Target: tail assembly chaperone from Alphaproteobacteria, possibly a single domain of the protein.

Target sequence: MTKEQVTQVATDEFDLTELDAADEDVMVVKRNDGTETGWKWTFAGPGHPKTIEQSNRLARERLRREKEQEQAQVNGKKWKAPDETPNEVLERNVRLVVERLLGWSPIKMNGQDHPFSPENAKALLTDRRKGTLLIQSLEFLGDDAAFTQRSENS

Starting nanobody binder (VHH), numbered sequentially along the chain: QVQLQESGGGLVQAGGSLRLSCAASGNIFKLYIMGWYRQAPGKERELVASIKSLGDTKYADSVKGRFTISRDNAKNTVYLQMNSLKPEDTAVYYCAARNVANLGRRRSDGDAADYWGQGTQVTVSS

Predicted complex (target, then binder):
């Protein structure tokens, strides 16, 4: 252990739950012109149970598609990914965001408090008149991963 | 399908400037996160700069303060202004695009971006 690590352990204030991955990331919502609104959305970070659950679901879906592709090749057929309608793409992307969305700071809609709930979030993210909410949420959750080198396979 | 075409590369003396452009086909350019990558001989391709749909930018530490990425959604074009160029900036520069609607879906080839340009050579002489 380094001297810094020994110092941290020796403070008598170490609690084993400090090792827990209660990881959260905060997004500041932006207007269409890119300026910040002050409205904050809290997302589950990489170590959060909701993020792990989402990752596991996506991995299972990927494996199922890989099995379908293998079965088509064995049968001498070309594998074709399922077509999605625009609404199906929307619903899939809204689900990705809502699954990791833990809450938002106080906000009003039509002069009334608009508290966080998964249903209120789904409604806002599905509303095409507020399309920038979904786009910036997807960009936030995919931050830099879309343009960083994936591990050694590219 | 989106096609990306880079331009503006070339030979320049150290301390000089170049402006790269990347023209994208398609009517939905603003739905893409745009980026510039570079690859020097014998090195891995690295992110140089990226820009999100609402204008947020990110830069590699090696270029911060010297390079500026920008986008013009009306022209479907992304730019990389490269100032104070150094010999170590010599590389092939690639434009890249990632459709945000594909976030969360694993691509079969594991790409960091959905589309890549052919690349443009930048050579900085000492």
């Amino acid at each position: 252990m380094t001297k810094e690590q020994v110092t941290q352990v020796a403070t008598d204030e170490f609690d084993l739950t400090e090792l827990d991955a209660a990881d959260e990331d905060v997004m500041v919502v932006k207007r269409n012109d890119g300026t910040e609104t002050g409205w904050k959305w809290t997302f589950a970070g990489p170590g959060h149970p909701k993020t792990i659950e989402q990752s596991n679901r996506l991995a299972r879906e990927r494996l199922r598609r890989e099995k379908e592709q293998e079965q088509a090749q064995v049968n001498g057929k070309k594998w074709k990914a399922p077509d999605e309608t625009p609404n199906e793409v929307l619903e899939r992307n809204v689900r990705l965001v809502v699954e990791r969305l833990l809450g938002w700071s106080p906000i009003k809609m039509n002069g009334q408090d608009h508290p966080f709930s998964p249903e209120n979030a789904k409604a806002l993210l599905t509303d095409r008149r507020k399309g920038t909410l979904l786009i910036q949420s997807l960009e936030f959750l995919g931050d830099d991963a879309a343009f960083t080198q994936r591990s050694e396979n590219s | 399908q989106v096609q990306l075409q880079e331009s503006g590369g070339g030979l320049v003396q150290a301390g000089g400037s170049l402006r790269l452009s990347c023209a994208a086909s398609g009517n939905i350019f603003k739905l893409y996160i745009m980026g510039w990558y570079r690859q020097a001989p014998g090195k891995e391709r690295e992110l140089v700069a990226s820009i999100k749909s609402l204008g947020d930018t990110k830069y590699a530490d090696s270029v911060k303060g010297r390079f500026t990425i920008s986008r013009d959604n009306a022209k479907n074009t992304v730019y990389l202004q490269m100032n104070s160029l150094k010999p170590e900036d010599t590389a092939v520069y690639y434009c890249a695009a990632r459709n945000v609607a594909n976030l969360g879906r694993r691509r079969s080839d594991g790409d960091a971006a959905d589309y890549w340009g052919q690349g443009t050579q930048v050579t900085v002489s000492s």

All structures and binding effects here are computed predictions, with no experimental measurement behind them.

## Mutant 1: position 33

The swap p.Ile33Val, in the binder's CDR1, gives a predicted gain over the starting design. Isoleucine lies against target Glu139 and Phe147, while valine, one carbon smaller, keeps only Glu139. The pose shifts, and binder Leu47 also leaves Phe147. Lost contacts do not explain a gain, though the smaller side chain may let the binder settle differently. This mutant becomes the reference, the design on which further swaps are made.

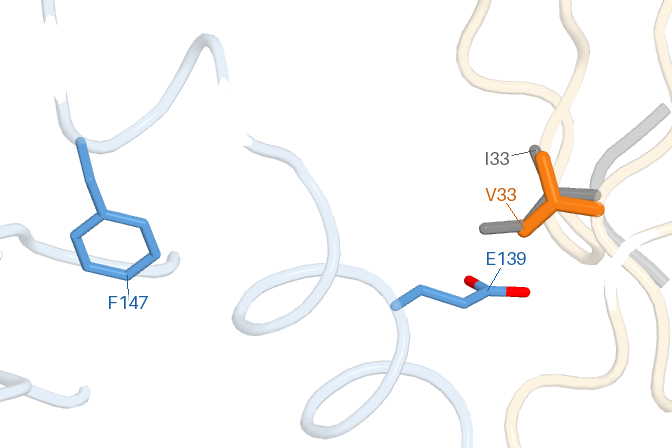
Close-up of p.Ile33Val, with the old side chain in gray, the new one in orange, and target Glu139 and Phe147 in blue. Each close-up shows one of several predicted models, with close polar atoms joined by dashes; the description keeps to bonds found in a majority of the models.

## Mutant 2: position 103

With p.Leu103Arg in CDR3, predicted affinity falls sharply. The reference leucine rests against Leu96 on a target helix, whereas the mutant cannot be placed on the target with confidence. A long, charged side chain is probably a poor match for this nonpolar spot. Leu103 stays.

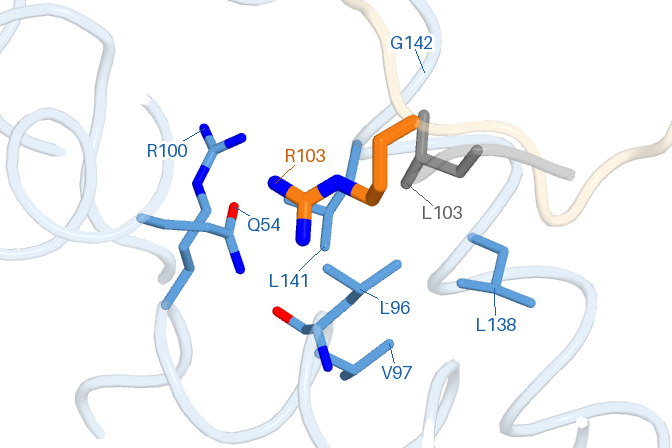
The p.Leu103Arg swap laid onto the reference pose, with target Leu96, Arg100, Leu138 and Leu141.

## Mutant 3: position 101

Also in CDR3, p.Ala101Leu is predicted to boost binding. Alanine hydrogen-bonds through its backbone to target Arg92 and Asn93. Leucine keeps those bonds and reaches Val89 on the same helix. Elsewhere, binder Val100 gains contact with target Ile135, and binder Lys58 with target Phe147. The longer side chain plausibly helps by covering more of the helix. This is the new reference.

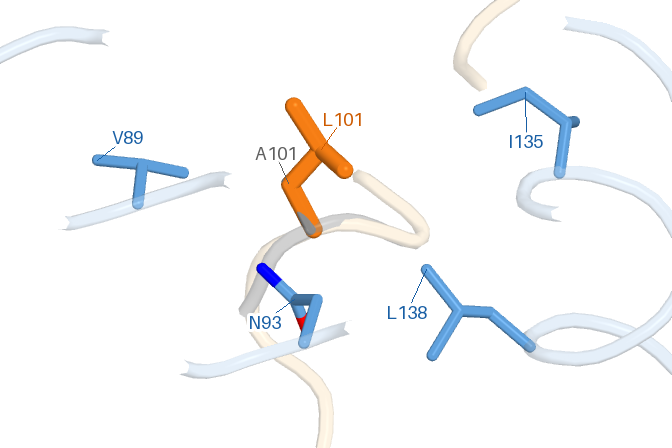
The p.Ala101Leu swap beside target Val89, Asn93, Ile135 and Leu138.

## Mutant 4: position 108

The CDR3 swap p.Ser108Pro is computed to be unfavorable. Serine has no lasting contact with the target, and proline only grazes target Glu66. The pose moves, and binder Lys58 loses target Phe147. Proline restricts the backbone and may bend this version of the loop awkwardly, but the contacts give no firm explanation. The swap is dropped.

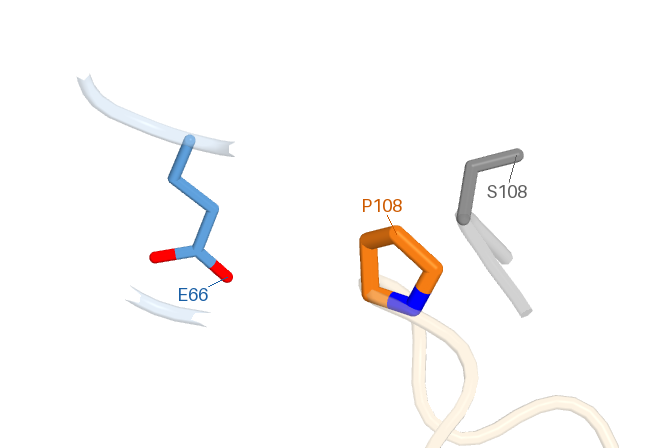
The p.Ser108Pro swap near target Glu66.

## Mutant 5: positions 100 and 101

Combining p.Val100Thr and p.Leu101Phe in CDR3 brings a large predicted loss. In the reference, Val100 sits against target Ile135, Leu138 and Glu139, while Leu101 touches target Val89 and bonds to Arg92 and Asn93. The mutant has no reliable pose. Threonine puts a hydroxyl into a largely nonpolar patch, and phenylalanine may be too bulky, but their effects cannot be separated. Neither is kept.

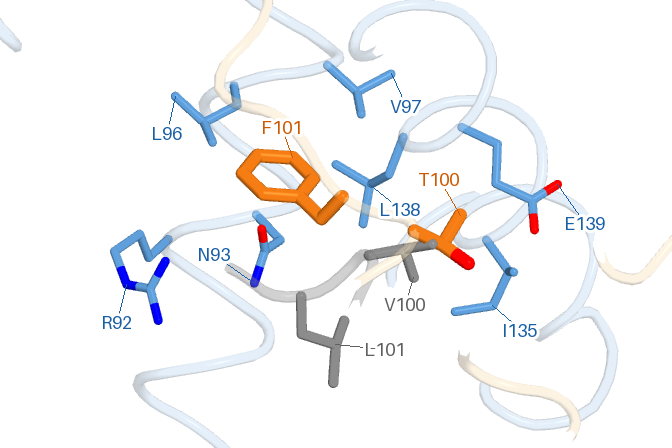
The p.Val100Thr and p.Leu101Phe swaps laid onto the reference pose, with target Arg92, Asn93, Ile135 and Leu138.

## Mutant 6: position 101

After p.Leu101Glu, predicted affinity is essentially unchanged. Like leucine, glutamate touches target Val89 and makes the backbone hydrogen bonds to Arg92 and Asn93, although the pose shifts and binder Lys58 leaves target Phe147. This suggests that reach matters more here than a purely hydrophobic side chain, since glutamate's carbon stem can also cover Val89. The reference keeps Leu101.

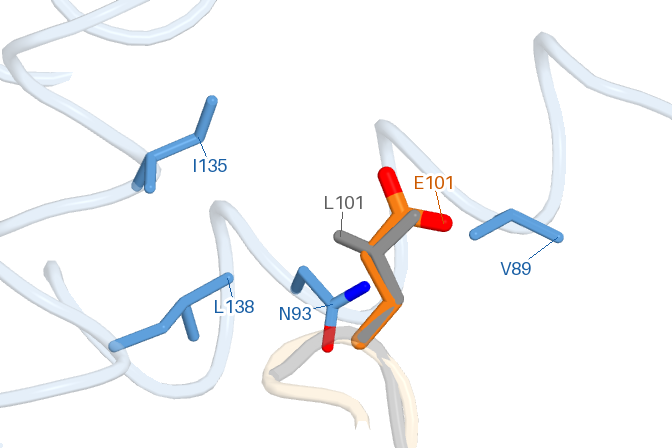
The p.Leu101Glu swap beside target Val89, Asn93, Ile135 and Leu138.

## Mutant 7: positions 53 and 106

Together, p.Ser53Leu in CDR2 and p.Arg106Lys in CDR3 are predicted to diminish binding greatly. Ser53 hydrogen-bonds to target Glu139 through both backbone and side chain, but leucine has no hydroxyl and keeps only the backbone bond. Lysine at 106 gives up arginine's faint contact with target Arg62. The missing hydrogen bond is the likelier cause, though this pair cannot establish that. Both swaps are discarded.

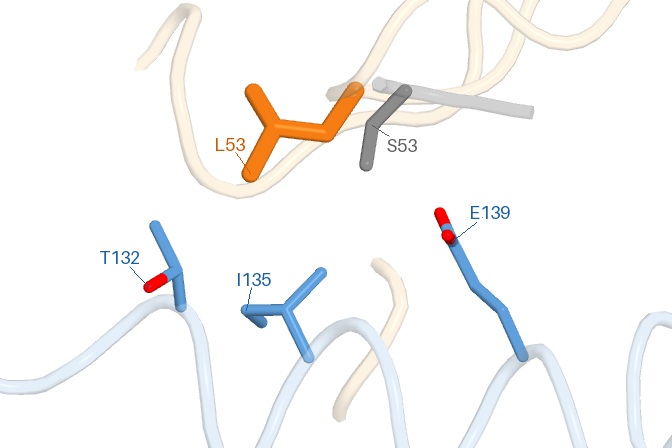
The p.Ser53Leu swap with target Thr132, Ile135 and Glu139.

## Mutant 8: position 53

On its own, p.Ser53Lys produces a predicted loss. Both of serine's hydrogen bonds to target Glu139 disappear, and lysine merely brushes that residue. Opposite charges might be expected to pair, yet no salt bridge forms. The site seems to need a short hydrogen-bond donor held close to the backbone, so Ser53 remains.

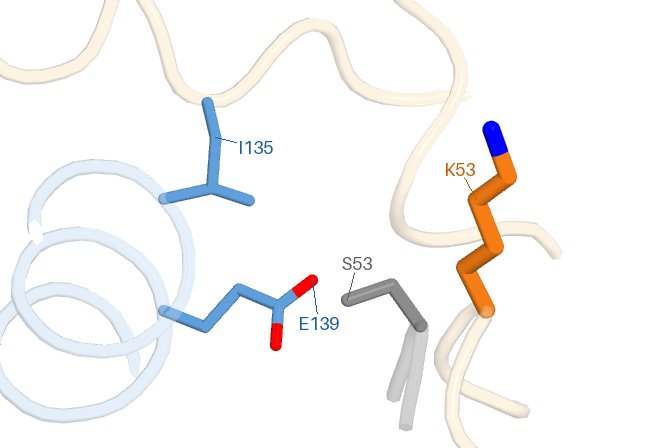
The p.Ser53Lys swap with target Ile135 and Glu139.

## Mutant 9: positions 33 and 53

The pairing of p.Val33His in CDR1 with p.Ser53Tyr in CDR2 is computed to be highly unfavorable. Both reference residues engage target Glu139, valine by packing and serine by hydrogen bonds. With rings in their place, no dependable complex emerges. Crowding around Glu139 is a reasonable guess, although either swap could be responsible. The reference stands.

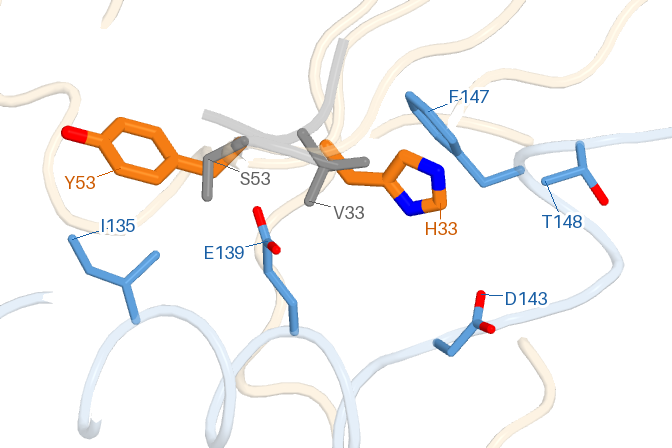
The p.Val33His and p.Ser53Tyr swaps with target Ile135, Glu139, Asp143 and Phe147.

## Mutant 10: position 31

Predicted affinity rises with p.Leu31Thr in CDR1. Threonine lies against target Ile135 just as leucine does, and binder Lys58 loses target Phe147, so the contacts leave the gain unexplained. Perhaps threonine's methyl group is enough for Ile135, while its hydroxyl is more comfortable facing water. The mutant takes over as the reference.

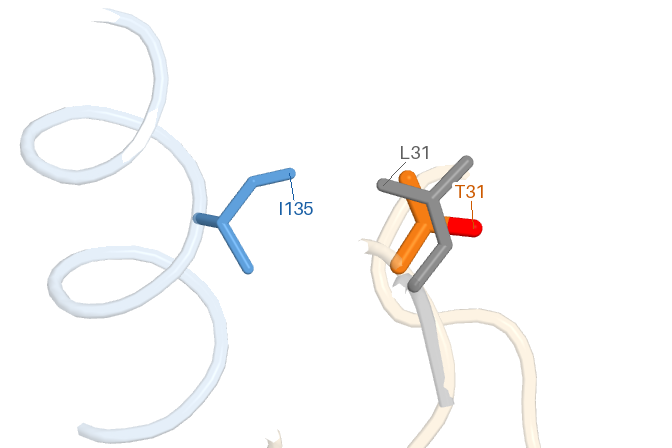
The p.Leu31Thr swap next to target Ile135.

## Mutant 11: positions 54 and 107

A predicted loss follows from p.Leu54Tyr in CDR2 combined with p.Arg107Lys in CDR3. Leu54 touches target Asn32, in a loop, and Gln136, in a helix. Tyrosine keeps Asn32 but trades Gln136 for Thr132 and Ile135, and hydrogen-bonds to Thr132. Arg107 has no stable partner, and lysine just skims target Gln69. The added contacts do not bring a better prediction, and neither swap can be singled out. Both are left behind.

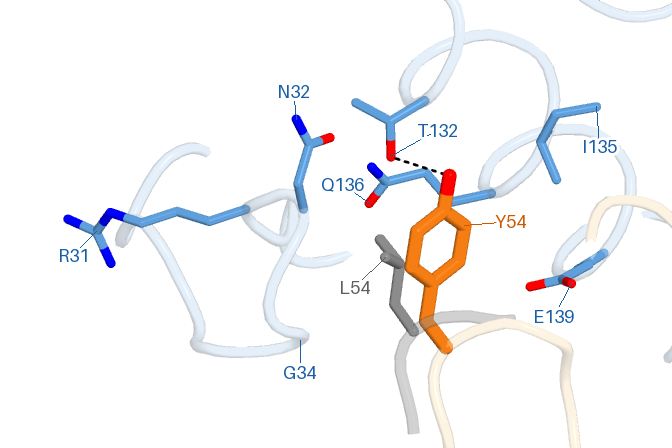
The p.Leu54Tyr swap with target Asn32, Thr132, Ile135 and Gln136.

## Mutant 12: position 103

The CDR3 swap p.Leu103Glu is predicted to diminish binding severely. Leucine's contact with target Leu96 gives way to a complex too uncertain to interpret. Since a negative charge fares as poorly as the positive one in mutant 2, the likely problem is burying any charge against this hydrophobic surface. Leu103 is retained.

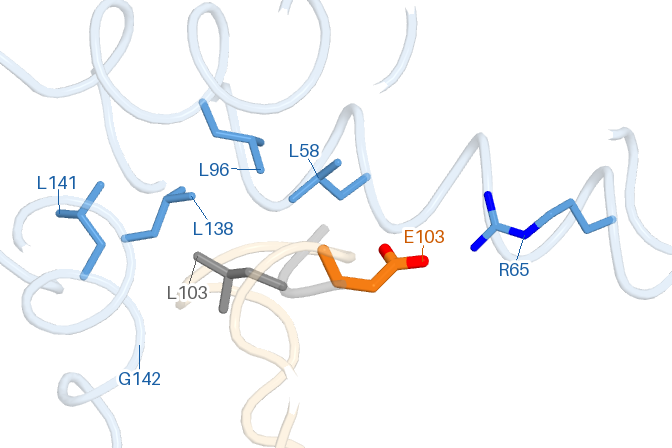
The p.Leu103Glu swap laid onto the reference pose, with target Leu96, Leu138, Leu141 and Gly142.

## Mutant 13: position 103

Made on the current reference, which now carries Thr31 and Leu101, p.Leu103Arg gives a steep predicted loss. Leucine again starts out against target Leu96, and the arginine mutant again finds no trustworthy pose. The repeat suggests that the mismatch belongs to the site itself, whatever the other swaps. The reference is unchanged.

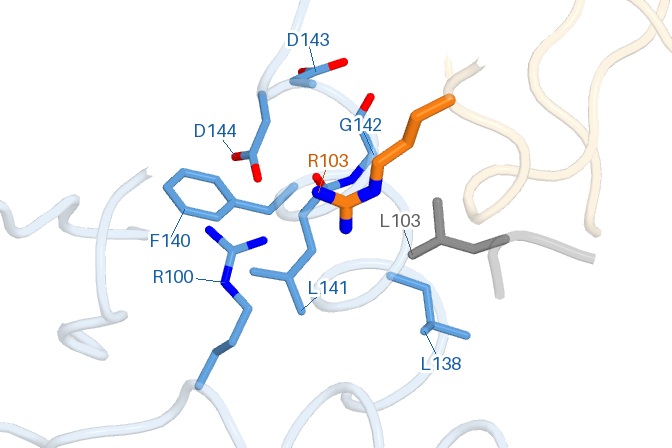
The p.Leu103Arg swap laid onto the reference pose, with target Arg100, Leu138, Leu141 and Gly142.

## Mutant 14: positions 105 and 110

Two CDR3 swaps, p.Arg105Leu and p.Gly110Asp, are jointly computed to be favorable. Arg105 forms a salt bridge with target Glu84 but also sits close to the positive charges of target Arg65 and Arg92. Leucine gives up the bridge, removes the like-charge pairing and still lies along Arg92. Neither glycine nor aspartate at 110 holds a contact. Relief of repulsion is a plausible reason, but Asp110 also makes the loop less positive and may contribute. Both swaps enter the reference.

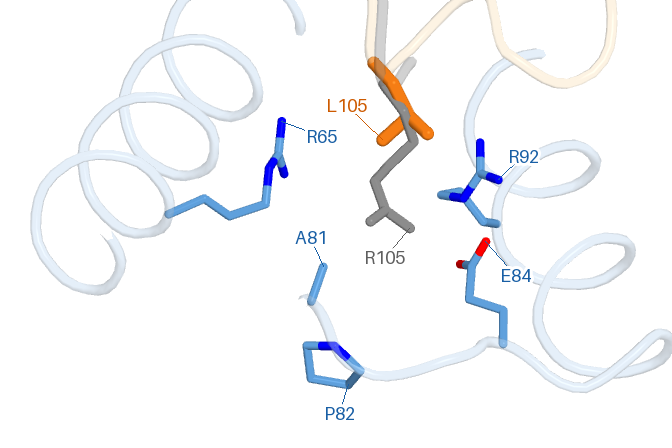
The p.Arg105Leu swap with target Arg65, Glu84 and Arg92.

## Mutant 15: position 108

On this reference, p.Ser108Pro leaves predicted affinity about level. Serine still has no steady partner, while proline lightly touches target Arg62 and Ala145 in a shifted pose. The same swap gives a predicted loss in mutant 4, so its effect seems to depend on the surrounding sequence. It is not adopted.

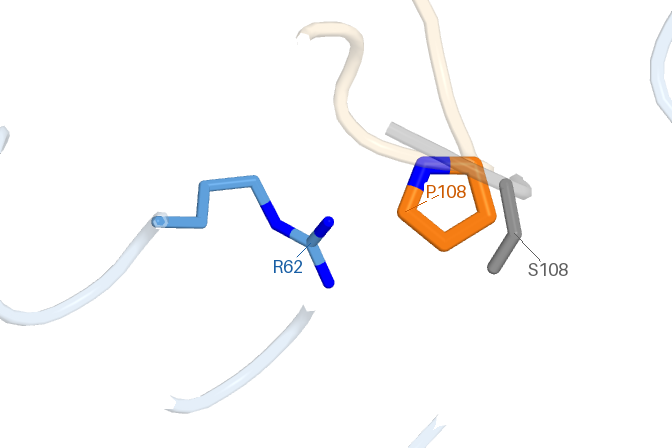
The p.Ser108Pro swap near target Arg62.

## Mutant 16: positions 107 and 108

Introducing p.Arg107Pro and p.Ser108Pro together yields neither a predicted gain nor a loss. Arg107 now rests against target Arg62, and proline preserves that contact. Pro108 adds a glancing touch on the same residue, and the pose moves. This part of CDR3 appears to tolerate a stiffer backbone without profiting from it. The reference stays.

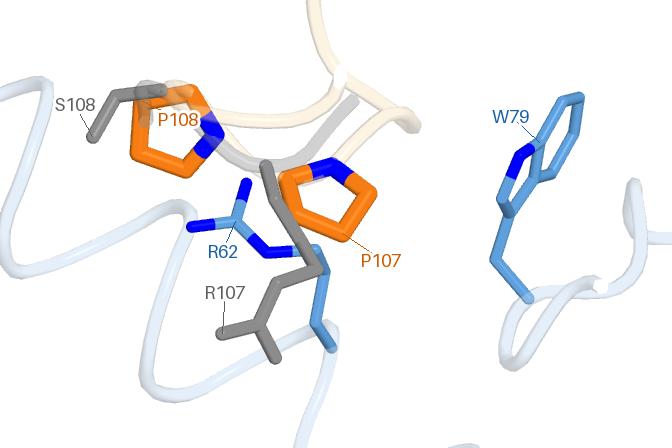
The p.Arg107Pro and p.Ser108Pro swaps with target Arg62 and Trp79.

## Mutant 17: position 107

Alone, p.Arg107Pro is computed to be roughly neutral. Position 107 moves from target Arg62 to Trp79 as the pose shifts. Binder Gly104 gains a backbone hydrogen bond to target Arg62 and binder Arg106 meets Trp79, while binder Leu103 loses target Leu141. These changes may simply offset each other. Arg107 is kept.

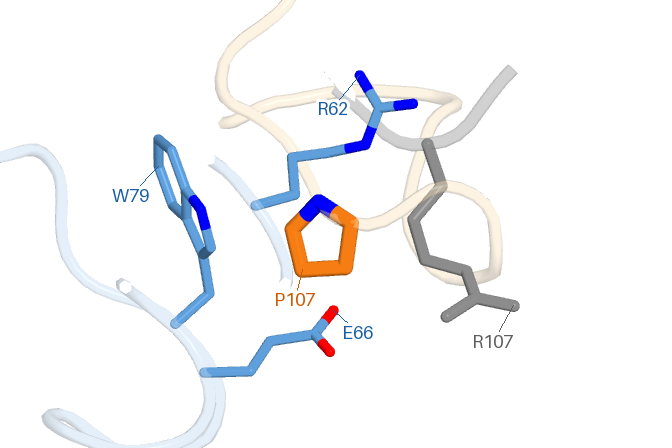
The p.Arg107Pro swap with target Arg62, Glu66 and Trp79.

## Final design

The best design overall is mutant 14, which carries p.Leu31Thr, p.Ile33Val, p.Ala101Leu, p.Arg105Leu and p.Gly110Asp. It shows a large predicted gain over the start, and its interface is modelled with confidence.

Final sequence: QVQLQESGGGLVQAGGSLRLSCAASGNIFKTYVMGWYRQAPGKERELVASIKSLGDTKYADSVKGRFTISRDNAKNTVYLQMNSLKPEDTAVYYCAARNVLNLGLRRSDDDAADYWGQGTQVTVSS

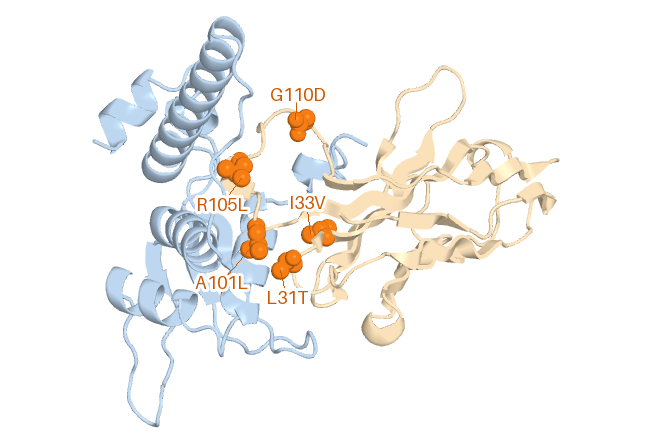
The whole final complex, with the target in pale blue, the binder in pale orange and the side chains that differ from the start as orange spheres.

## What the predictions favor

The predictions favor nonpolar CDR3 side chains against the target's helices. Binder Val100 covers target Ile135, Leu138 and Glu139, and binder Leu103 sits among target Leu96, Leu138, Leu141 and Gly142. Position 101 does best with enough length to reach target Val89, from leucine or glutamate, while its backbone bonds to Arg92 and Asn93. Beside target Arg92, an uncharged leucine at 105 is favored, at least in company with Asp110.

Target Glu139 is the other focus. It takes two hydrogen bonds from binder Ser53 and is flanked by binder Val33 and Lys52. Compact side chains are preferred in CDR1, with valine at 33 and threonine at 31 against target Ile135. Binder Leu54 lies against target Lys30, Asn32 and Gln136, and binder Asp56 forms a salt bridge with Lys30. Binder Arg106 and Arg107 meet target Arg62, though 107 also accepts proline. The starting contacts with target Phe147 are absent from the final model and appear dispensable.

The predictions argue against a charge of either sign at binder position 103 and against larger replacements for Ser53. More tentatively, they disfavor positive charge near target Arg65 and Arg92, and the combination of Thr100 with Phe101. Prolines at 107 and 108 offer no predicted benefit.